# Side-chain edits in a minibinder against a class I SAM-dependent methyltransferase

The target was a class I SAM-dependent methyltransferase, represented by this sequence: MGKRSSFERVERDYYPTPPEAVVPLLPHLAHGTMFAEPCAGDGALVRHLEAAGMSCLWASDIAPQAPDIAARDAYDGLHSAADSADFIITNPPWDRATLHRMIVTFSDERPTWLLFDADWIHTRQAAPYLPRLRKVVSVGRVKWIWGSPFTGKDNCAWHLFDKPDEAAVAVLVGRAA

The 63-residue minibinder began as: DEEEEVEYDGKSYTLRFDYSGDEPTVTIEDEDGNSVELPLEYFNPKSPYFLEFLVLLLESKED

In silico complex, binder last:
């Protein structure tokens, strides 16, 4: 159970965010939260958040998987349409070099919620970025391939990042009962 | 408490809205009796994505 062989053949931008990954985030967002989604893929996360009453001001991806998602390099900064966004909220690529660059790039512009594997904070590679970390919300294992009985091999969490603050202490929120 | 039958992608589901408690809920149930219940406060029921979210969440629980 939970095999990764076919999962690894899929490009990062092809992993639509499943709805069960979004539910744990919802209590941590105010109704009407405005956001930008710079790694939107086919827009699944946008649709889930809008089902919950949030407002997407801008959705883009370097390789969009749907016609309503704009083509844009995330490193070009936020589009001016997203000037009023409260957060960047996205499911980024998980390779460490890309993830780390996005943590810095996004959280320098806005407080940023990123969905990725929960083990990251326990690694030595994460240490330079921990001054940015404010909250971790547990999600658990999710099915990344729609319709598949396979659960992904890693526990996931939402991570809230902001500009560096060496005095900040991150809050960890476990799974709801 | 209100029930509504809906269709999504050719399949039928029952939505139940329960306002009887302090925290209103919504439940979606498929024809096999699988269901998921969530606080209604998590959702904007007027969103065009509301039904899709509930259906996909219900289907993610199937083994």
């Amino acid at each position: 159970m939970g095999k990764r062989s076919s999962f690894e053949r899929v490009e990062r931008d092809y992993y639509p965010t499943p709805p069960e990954a979004v539910v744990p985030l919802l209590p941590h967002l105010a109704h009407g939260t405005m956001f930008a989604e710079p790694c939107a893929g086919d827009g699944a996360l946008v649709r889930h958040l809008e089902a919950a009453g949030m407002s997407c001001l801008w959705a883009s991806d370097i390789a969009p998987q749907a016609p309503d998602i704009a083509a844009r390099d995330a490193y070009d900064g936020l589009h001016s349409a997203a000037d009023s966004a409260d957060f960047i909220i996205t499911n980024p690529p998980w390779d460490r070099a890309t993830l780390h660059r996005m943590i810095v790039t996004f959280s320098d512009e806005r407080p940023t919620w990123l969905l990725f594997d929960a083990d990251w904070i326990h690694t030595r590679q994460a240490a330079p970025y921990l001054p940015r970390l404010r909250k971790v919300v547990s999600v658990g294992r999710v099915k990344w391939i729609w319709g598949s009985p396979f659960t992904g091999k890693d526990n996931c969490a939402w991570h809230l990042f902001d500009k560096p603050d060496e005095a900040a202490v991150a809050v960890l929120v476990g799974r709801a009962a | 408490d209100e029930e509504e039958e809906v269709e999504y992608d050719g399949k039928s589901y029952t939505l139940r809205f329960d306002y009887s408690g302090d925290e209103p809920t919504v439940t979606i149930e498929d024809e096999d009796g699988n269901s998921v219940e969530l606080p209604l406060e998590y959702f904007n029921p007027k969103s065009p994505y509301f039904l899709e979210f509930l259906v996909l969440l219900l289907e993610s629980k199937e083994d």

Every structure and every effect reported here came from prediction rather than measurement.

## Trial 1: p.Phe43Met + p.Glu52Tyr

The binder edits p.Phe43Met + p.Glu52Tyr left predicted binding about the same, so the starting design remained the incumbent, the best design so far. In a binder loop, Phe43 had only grazed target Ala51 and Ala52, whereas methionine rested against Ala51. In the binder helix, Glu52 had formed a salt bridge with target Arg47; tyrosine instead hydrogen-bonded to that arginine and lay against it and His48. Elsewhere, binder Leu38 reached target Val23 and binder Asn44 reached target Gly53, but binder Phe53 lost target Val22 and Val23. These gains and losses may have cancelled.

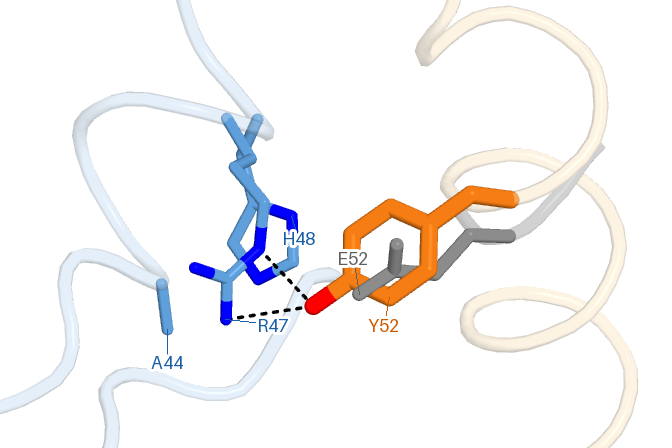
The p.Glu52Tyr edit, with the old side chain in gray, the new in orange, and target Ala44, Arg47 and His48 in blue. Only one of the repeated predictions is pictured each time, with dashes for its possible hydrogen bonds; the text counts only contacts that most of the models share.

## Trial 2: p.Glu59Asn + p.Asp63Glu

The calculation was essentially indifferent to p.Glu59Asn + p.Asp63Glu, and neither edit was kept. Glu59 in the binder helix had leaned on target Trp146, and the binder's terminal Asp63 had brushed target Lys143. Neither replacement held a steady contact, which suggested that the original contacts had contributed little.

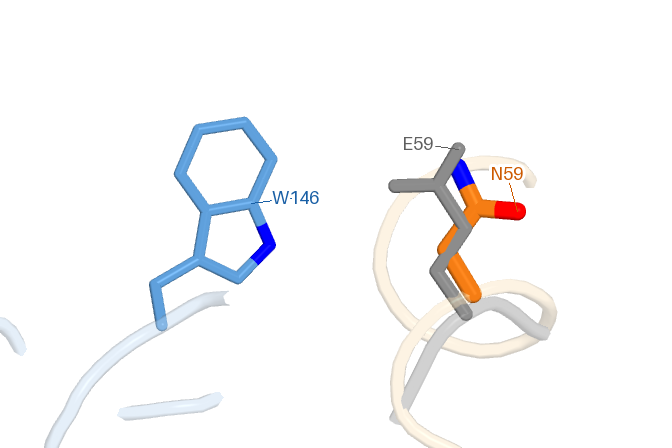
The p.Glu59Asn edit beside target Trp146.

## Trial 3: p.Phe53Leu

With p.Phe53Leu, the design was predicted to bind worse and was set aside. From the binder helix, Phe53 had nestled against target Pro19, Val22, Val23, His48 and Ala51, a largely nonpolar patch. The variant could not be placed on the target with confidence, so its contacts were unknown. Leucine preserved hydrophobicity, implying that the size or flat shape of the aromatic ring also mattered.

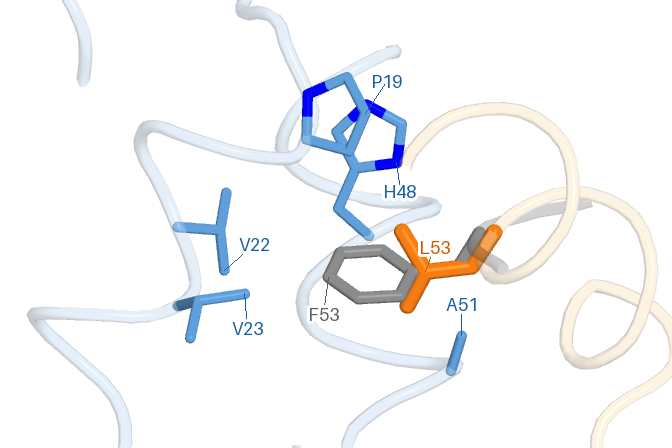
The p.Phe53Leu edit among target Pro19, Val22, Val23, His48 and Ala51.

## Trial 4: p.Ser60Arg

Predicted binding was stronger with p.Ser60Arg, and this variant became the incumbent. Ser60, late in the binder helix, had hydrogen-bonded to target Glu20 and Lys143 and touched Trp146. Arginine formed a salt bridge with Glu20, hydrogen-bonded to the Lys143 backbone, and lay along target Pro18, Pro19, Glu20 and Trp146. Its positive tip and long aliphatic stem probably suited an acidic residue set among nonpolar rings. The gain came although binder Phe53 lost contact with target Val22, as did binder Leu56 with target Trp146.

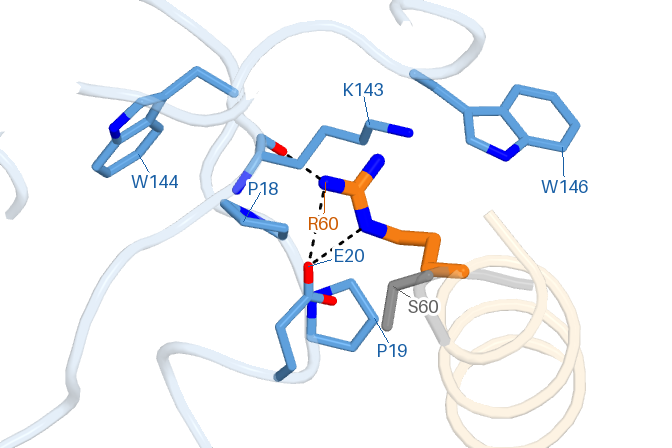
The p.Ser60Arg edit with target Pro18, Pro19, Glu20, Lys143, Trp144 and Trp146.

## Trial 5: p.Glu41Lys + p.Arg60Ala

The pair p.Glu41Lys + p.Arg60Ala was computed to be unfavorable, and the incumbent stood. The lysine reversed the charge of a binder loop residue that had scarcely met target His31. The alanine removed the side chain that had paired with target Glu20 and covered its neighbors. No reliable complex emerged, and although the lost arginine seemed the likelier cause, this trial alone could not separate the edits.

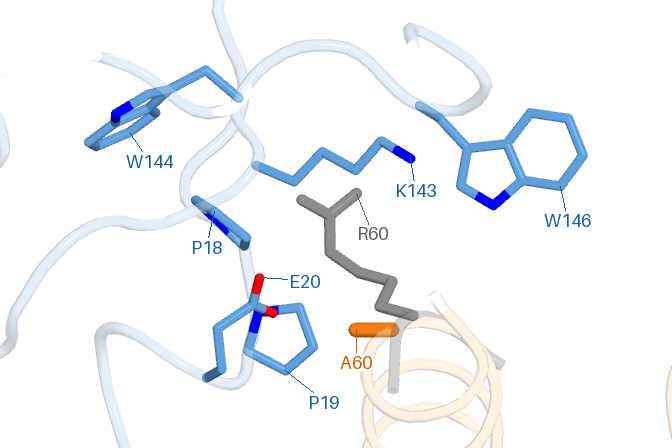
The p.Arg60Ala edit near target Pro18, Pro19, Glu20, Lys143 and Trp146.

## Trial 6: p.Leu56Arg + p.Arg60Tyr

A variant carrying p.Leu56Arg + p.Arg60Tyr was predicted to bind far worse and was discarded. Both binder helix positions had contacted target Pro19. Arginine at 56 put a charge where leucine had made a nonpolar contact, while tyrosine at 60 could not form the salt bridge to target Glu20. Either could have contributed, but the binding arrangement was too uncertain to tell. Supplying an arginine one helical turn earlier evidently did not compensate.

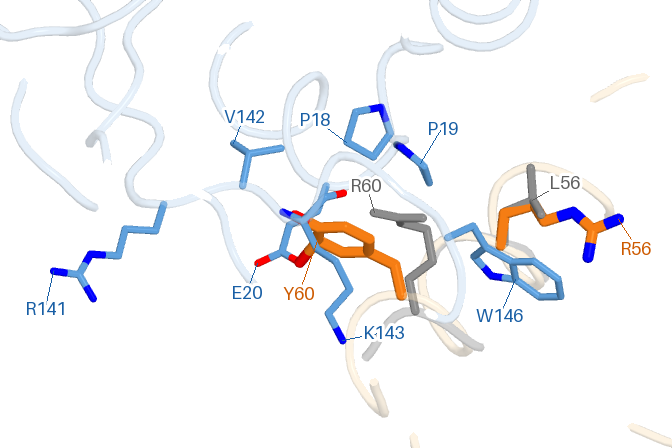
The p.Leu56Arg + p.Arg60Tyr edits with target residues including Pro19, Glu20, Lys143 and Trp146.

## Trial 7: p.Tyr49Lys

The calculation strongly disfavored p.Tyr49Lys, which was not retained. Tyr49, early in the binder helix, had rested on Arg47, Glu50 and Ala51 of a target helix. Lysine offered no broad ring and may have brought a positive charge close to that of Arg47. Both explanations remained inferences, since the variant found no dependable position on the target.

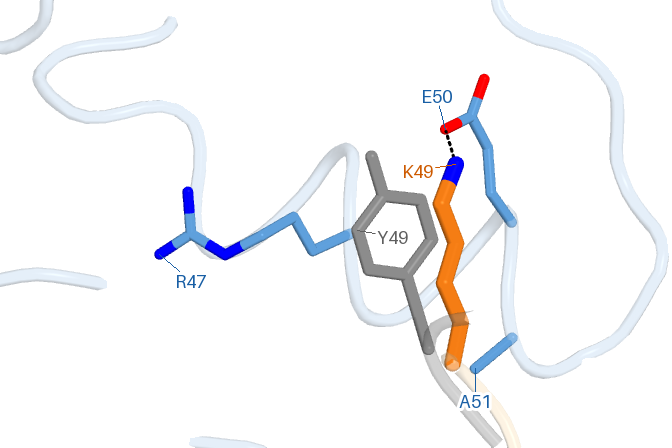
The p.Tyr49Lys edit facing target Arg47, Glu50 and Ala51.

## Trial 8: p.Glu3Thr

Predicted binding hardly changed with p.Glu3Thr, and the incumbent was kept. This position lay in the binder's first strand, where neither residue made a lasting contact with the target. Threonine generally suits strands, but any such benefit did not register at the interface.

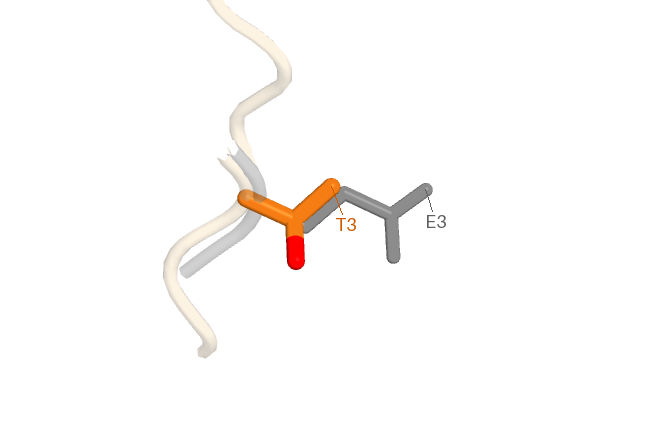
The p.Glu3Thr edit, with no target residue near enough to be drawn.

## Trial 9: p.Arg60Ala

On its own, p.Arg60Ala made predicted binding weaker and was dropped. A methyl group could replace neither the arginine's salt bridge to target Glu20 nor its broad contact with target Pro18, Pro19 and Trp146, and the modelled complex became uncertain. Removing this binder side chain was thus sufficient to produce a setback like that of trial 5, without any edit at position 41.

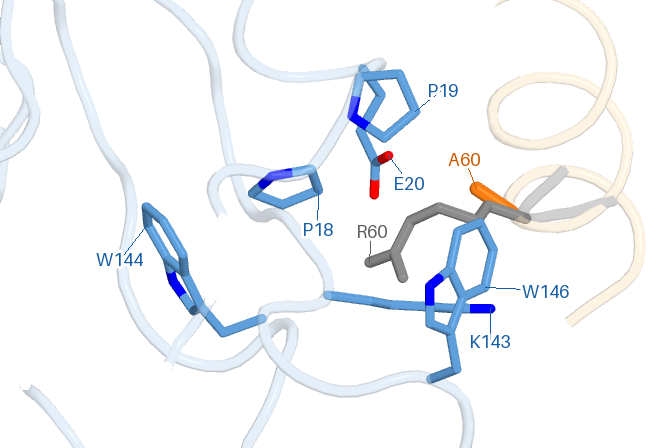
The p.Arg60Ala edit shown with target Pro18, Pro19, Glu20, Lys143, Trp144 and Trp146.

## Trial 10: p.Phe43Trp + p.Phe53Arg

Together, p.Phe43Trp + p.Phe53Arg were computed to be highly unfavorable, and neither was carried forward. Tryptophan enlarged a binder loop residue that had only skimmed target Ala51 and Ala52. Arginine replaced the ring seated against target Pro19, Val23, His48 and Ala51. No trustworthy placement was obtained. Forcing a charge onto that mostly nonpolar patch was a plausible cause, consistent with the sensitivity seen in trial 3, although the tryptophan could have added to the loss.

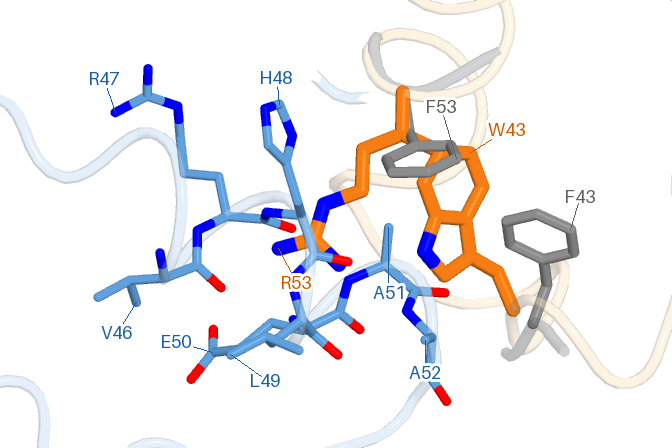
The p.Phe43Trp + p.Phe53Arg variant laid onto the earlier design's pose, beside target Val46 through Ala52.

## Trial 11: p.Glu2Ile + p.Arg60Ser

The design with p.Glu2Ile + p.Arg60Ser was predicted to bind worse than the incumbent, which stayed. Position 2, in the binder's first strand, had no stable target contact before or after. The restored Ser60 hydrogen-bonded to target Glu20 and Lys143 but lacked the arginine's salt bridge and packing, while binder Phe53 regained target Val22. The result mirrored trial 4 and suggested that hydrogen bonds supplied only part of the arginine's value.

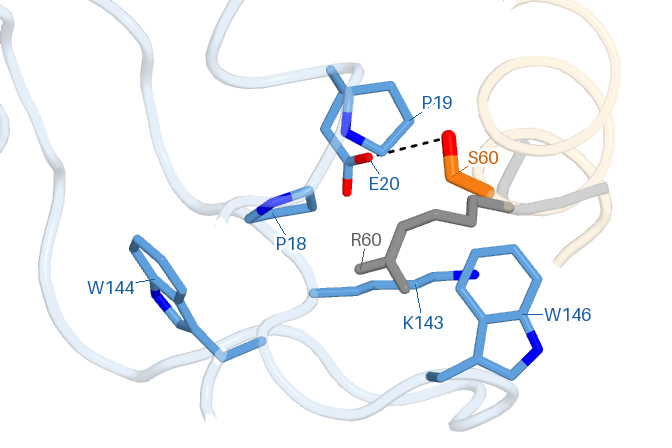
The p.Arg60Ser edit alongside target Pro18, Pro19, Glu20, Lys143 and Trp146.

## Trial 12: p.Asp9Lys

The edit p.Asp9Lys was computed to be roughly neutral and was not adopted. Neither aspartate nor lysine in this binder loop engaged the target steadily, which probably explained why even a charge reversal was tolerated.

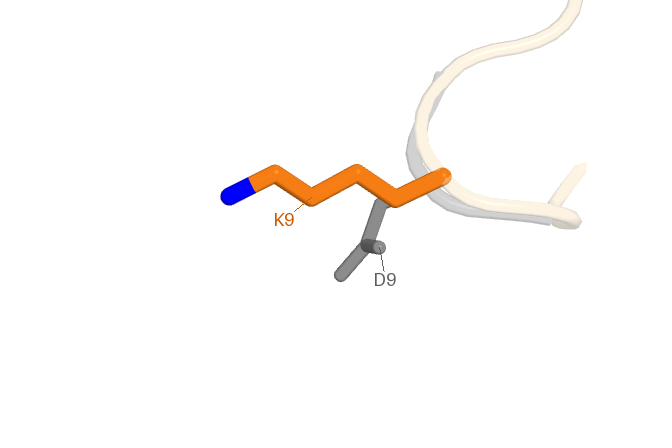
The p.Asp9Lys edit, with no target residue within drawing range.

## Trial 13: p.Asn44Tyr + p.Arg60Lys

Predicted binding was far weaker after p.Asn44Tyr + p.Arg60Lys, so the incumbent held. The backbone of binder Asn44 had hydrogen-bonded to the backbone of target Ala51, and a bulky tyrosine might have disturbed the loop shape behind that bond. Lysine kept the charge at binder position 60 but lacked arginine's flat guanidinium group, which can donate hydrogen bonds in several directions. With no convincing complex and neither edit tested alone, the loss could not be apportioned.

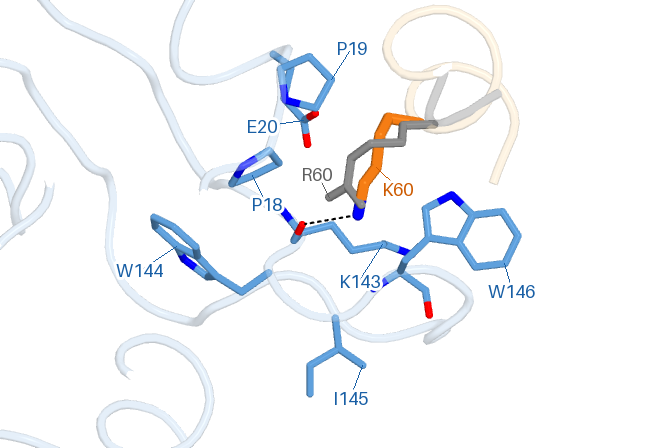
The p.Arg60Lys edit with target Pro18 through Glu20 and Lys143 through Trp146.

## Trial 14: p.Tyr42Lys

The calculation disfavored p.Tyr42Lys, and the tyrosine was retained. From its binder loop, Tyr42 had covered target Leu26 and Pro27. A charged, flexible lysine was presumably a poorer partner for those nonpolar residues, though the variant's placement was too doubtful to show what it touched.

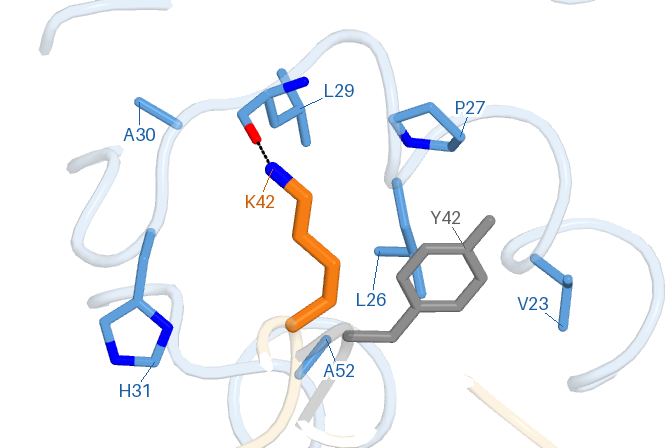
The p.Tyr42Lys edit near target residues including Val23, Leu26, Pro27 and His31.

## Trial 15: p.Tyr49Gln + p.Phe53Lys

Combining p.Tyr49Gln + p.Phe53Lys gave a design predicted to bind far worse, and it went no further. The binder helix lost two rings on successive turns, one that had lain on target Arg47, Glu50 and Ala51, and one on target Pro19, Val23, His48 and Ala51. The polar replacements yielded no well-defined complex. Their separate effects were unresolved, but the outcome agreed with the earlier single edits at both positions.

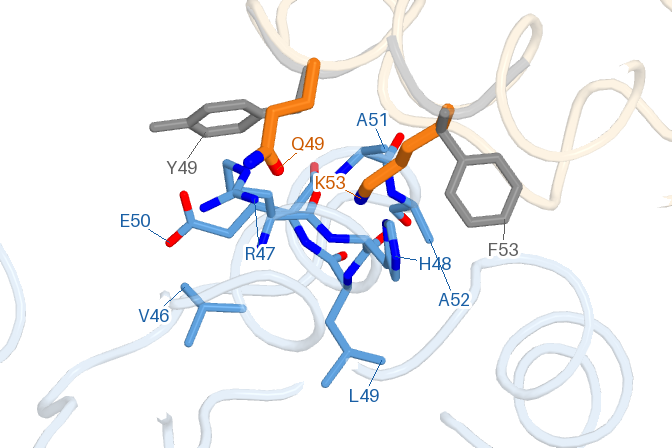
The p.Tyr49Gln + p.Phe53Lys variant superimposed on the earlier design's pose, with target Val46 through Ala52.

## Trial 16: p.Phe50Ala + p.Asp63Gln

The pair p.Phe50Ala + p.Asp63Gln was strongly favored by the calculation, and both edits joined Arg60 in a new incumbent. At position 50 of the binder helix, alanine only grazed target Ala51, as phenylalanine had. The terminal glutamine kept a faint contact with target Lys143 and added another with Ser148. Elsewhere, binder Asn44 gained a hydrogen bond to the backbone of target Glu50 and a contact with Gly53. Binder Tyr42 lost target Pro27, and binder Ser47 lost its hold on target Glu50 and Ala51.

These contacts did not explain so large a gain. Removing a bulky ring may have let the neighboring loop settle differently, or removing a negative charge may have helped, but neither edit was isolated.

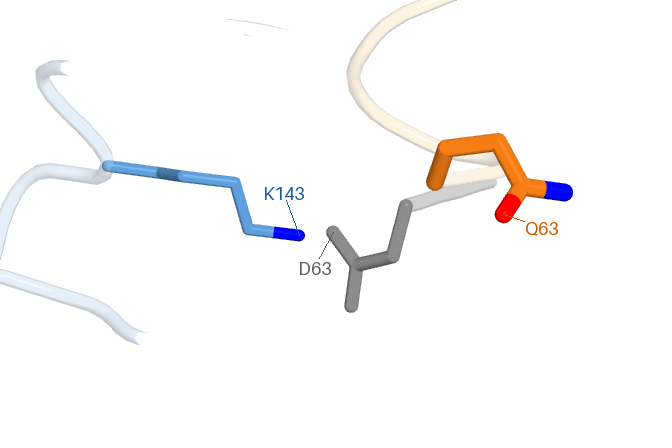
The p.Asp63Gln edit beside target Lys143.

## Trial 17: p.Tyr42Phe + p.Leu56Val

With p.Tyr42Phe + p.Leu56Val, predicted binding was weaker than for the new incumbent, and both edits were dropped. In the binder loop, phenylalanine kept the contact with target Leu26 and recovered Pro27; in the helix, valine still touched target Pro19. The backbone of binder Glu41 gained a hydrogen bond to target His31, but binder Glu52 lost its salt bridge to target Arg47. That loss, the missing tyrosine hydroxyl or valine's lower helix propensity might each have contributed.

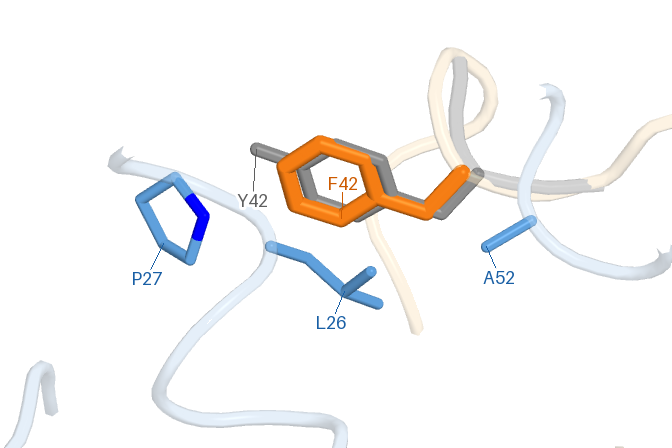
The p.Tyr42Phe edit with target Leu26, Pro27 and Ala52.

## Trial 18: p.Tyr49Leu

The edit p.Tyr49Leu was computed to be very unfavorable, leaving the incumbent in place. Tyrosine at this binder helix position had rested on target Arg47, and leucine touched both Arg47 and Ala51. However, binder Asn44 lost its hydrogen bonds to the backbone of target Glu50 and Ala51, along with its contact with Gly53. The tyrosine therefore appeared to help position the adjacent loop, a role that hydrophobicity alone did not fill.

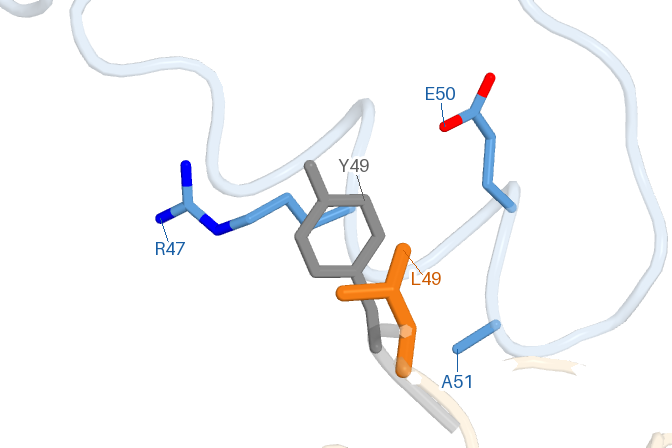
The p.Tyr49Leu edit opposite target Arg47, Glu50 and Ala51.

## The design with p.Phe50Ala + p.Ser60Arg + p.Asp63Gln

The best design overall arose in trial 16 and was predicted to bind far better than the starting one. Its sequence was: DEEEEVEYDGKSYTLRFDYSGDEPTVTIEDEDGNSVELPLEYFNPKSPYALEFLVLLLERKEQ

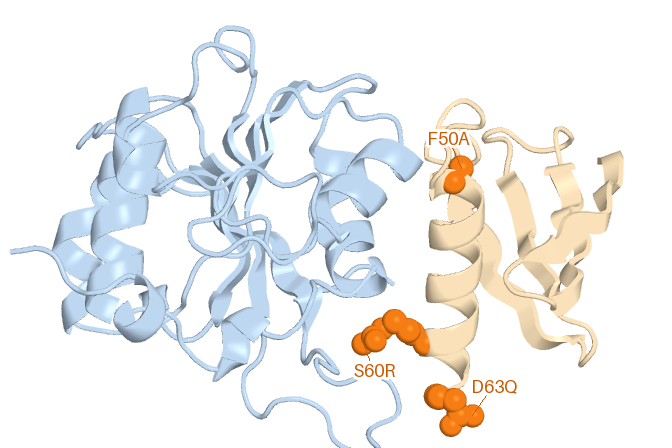
The whole final complex, with the target in pale blue, the binder in pale orange and the side chains that differ from the start as orange spheres.

The predictions favored a binder helix presenting two aromatic rings and an arginine. Phe53 occupied the patch formed by target Pro19, His48 and Ala51, and Tyr49 lay against target Arg47; leucine was an inadequate substitute for either. Arg60 combined a salt bridge to target Glu20, a hydrogen bond to the Lys143 backbone and packing against Pro18, Pro19 and Trp146, and it was preferred to serine or alanine.

Around this core, binder Tyr42 covered target Leu26 and was preferred to lysine. Binder Asn44 fastened the loop to the target backbone at Glu50 and Ala51, binder Glu52 paired with target Arg47, and binder Leu56 and Leu57 supplied nonpolar contact around target Pro19, although none of these four was edited alone. Alanine at binder position 50 and glutamine at 63 were favored as a pair.

The calculations argued against shortening Arg60, giving up either helix ring, or placing charged side chains at binder positions 42, 49 or 53. They showed little to gain from the isolated charge changes away from the interface.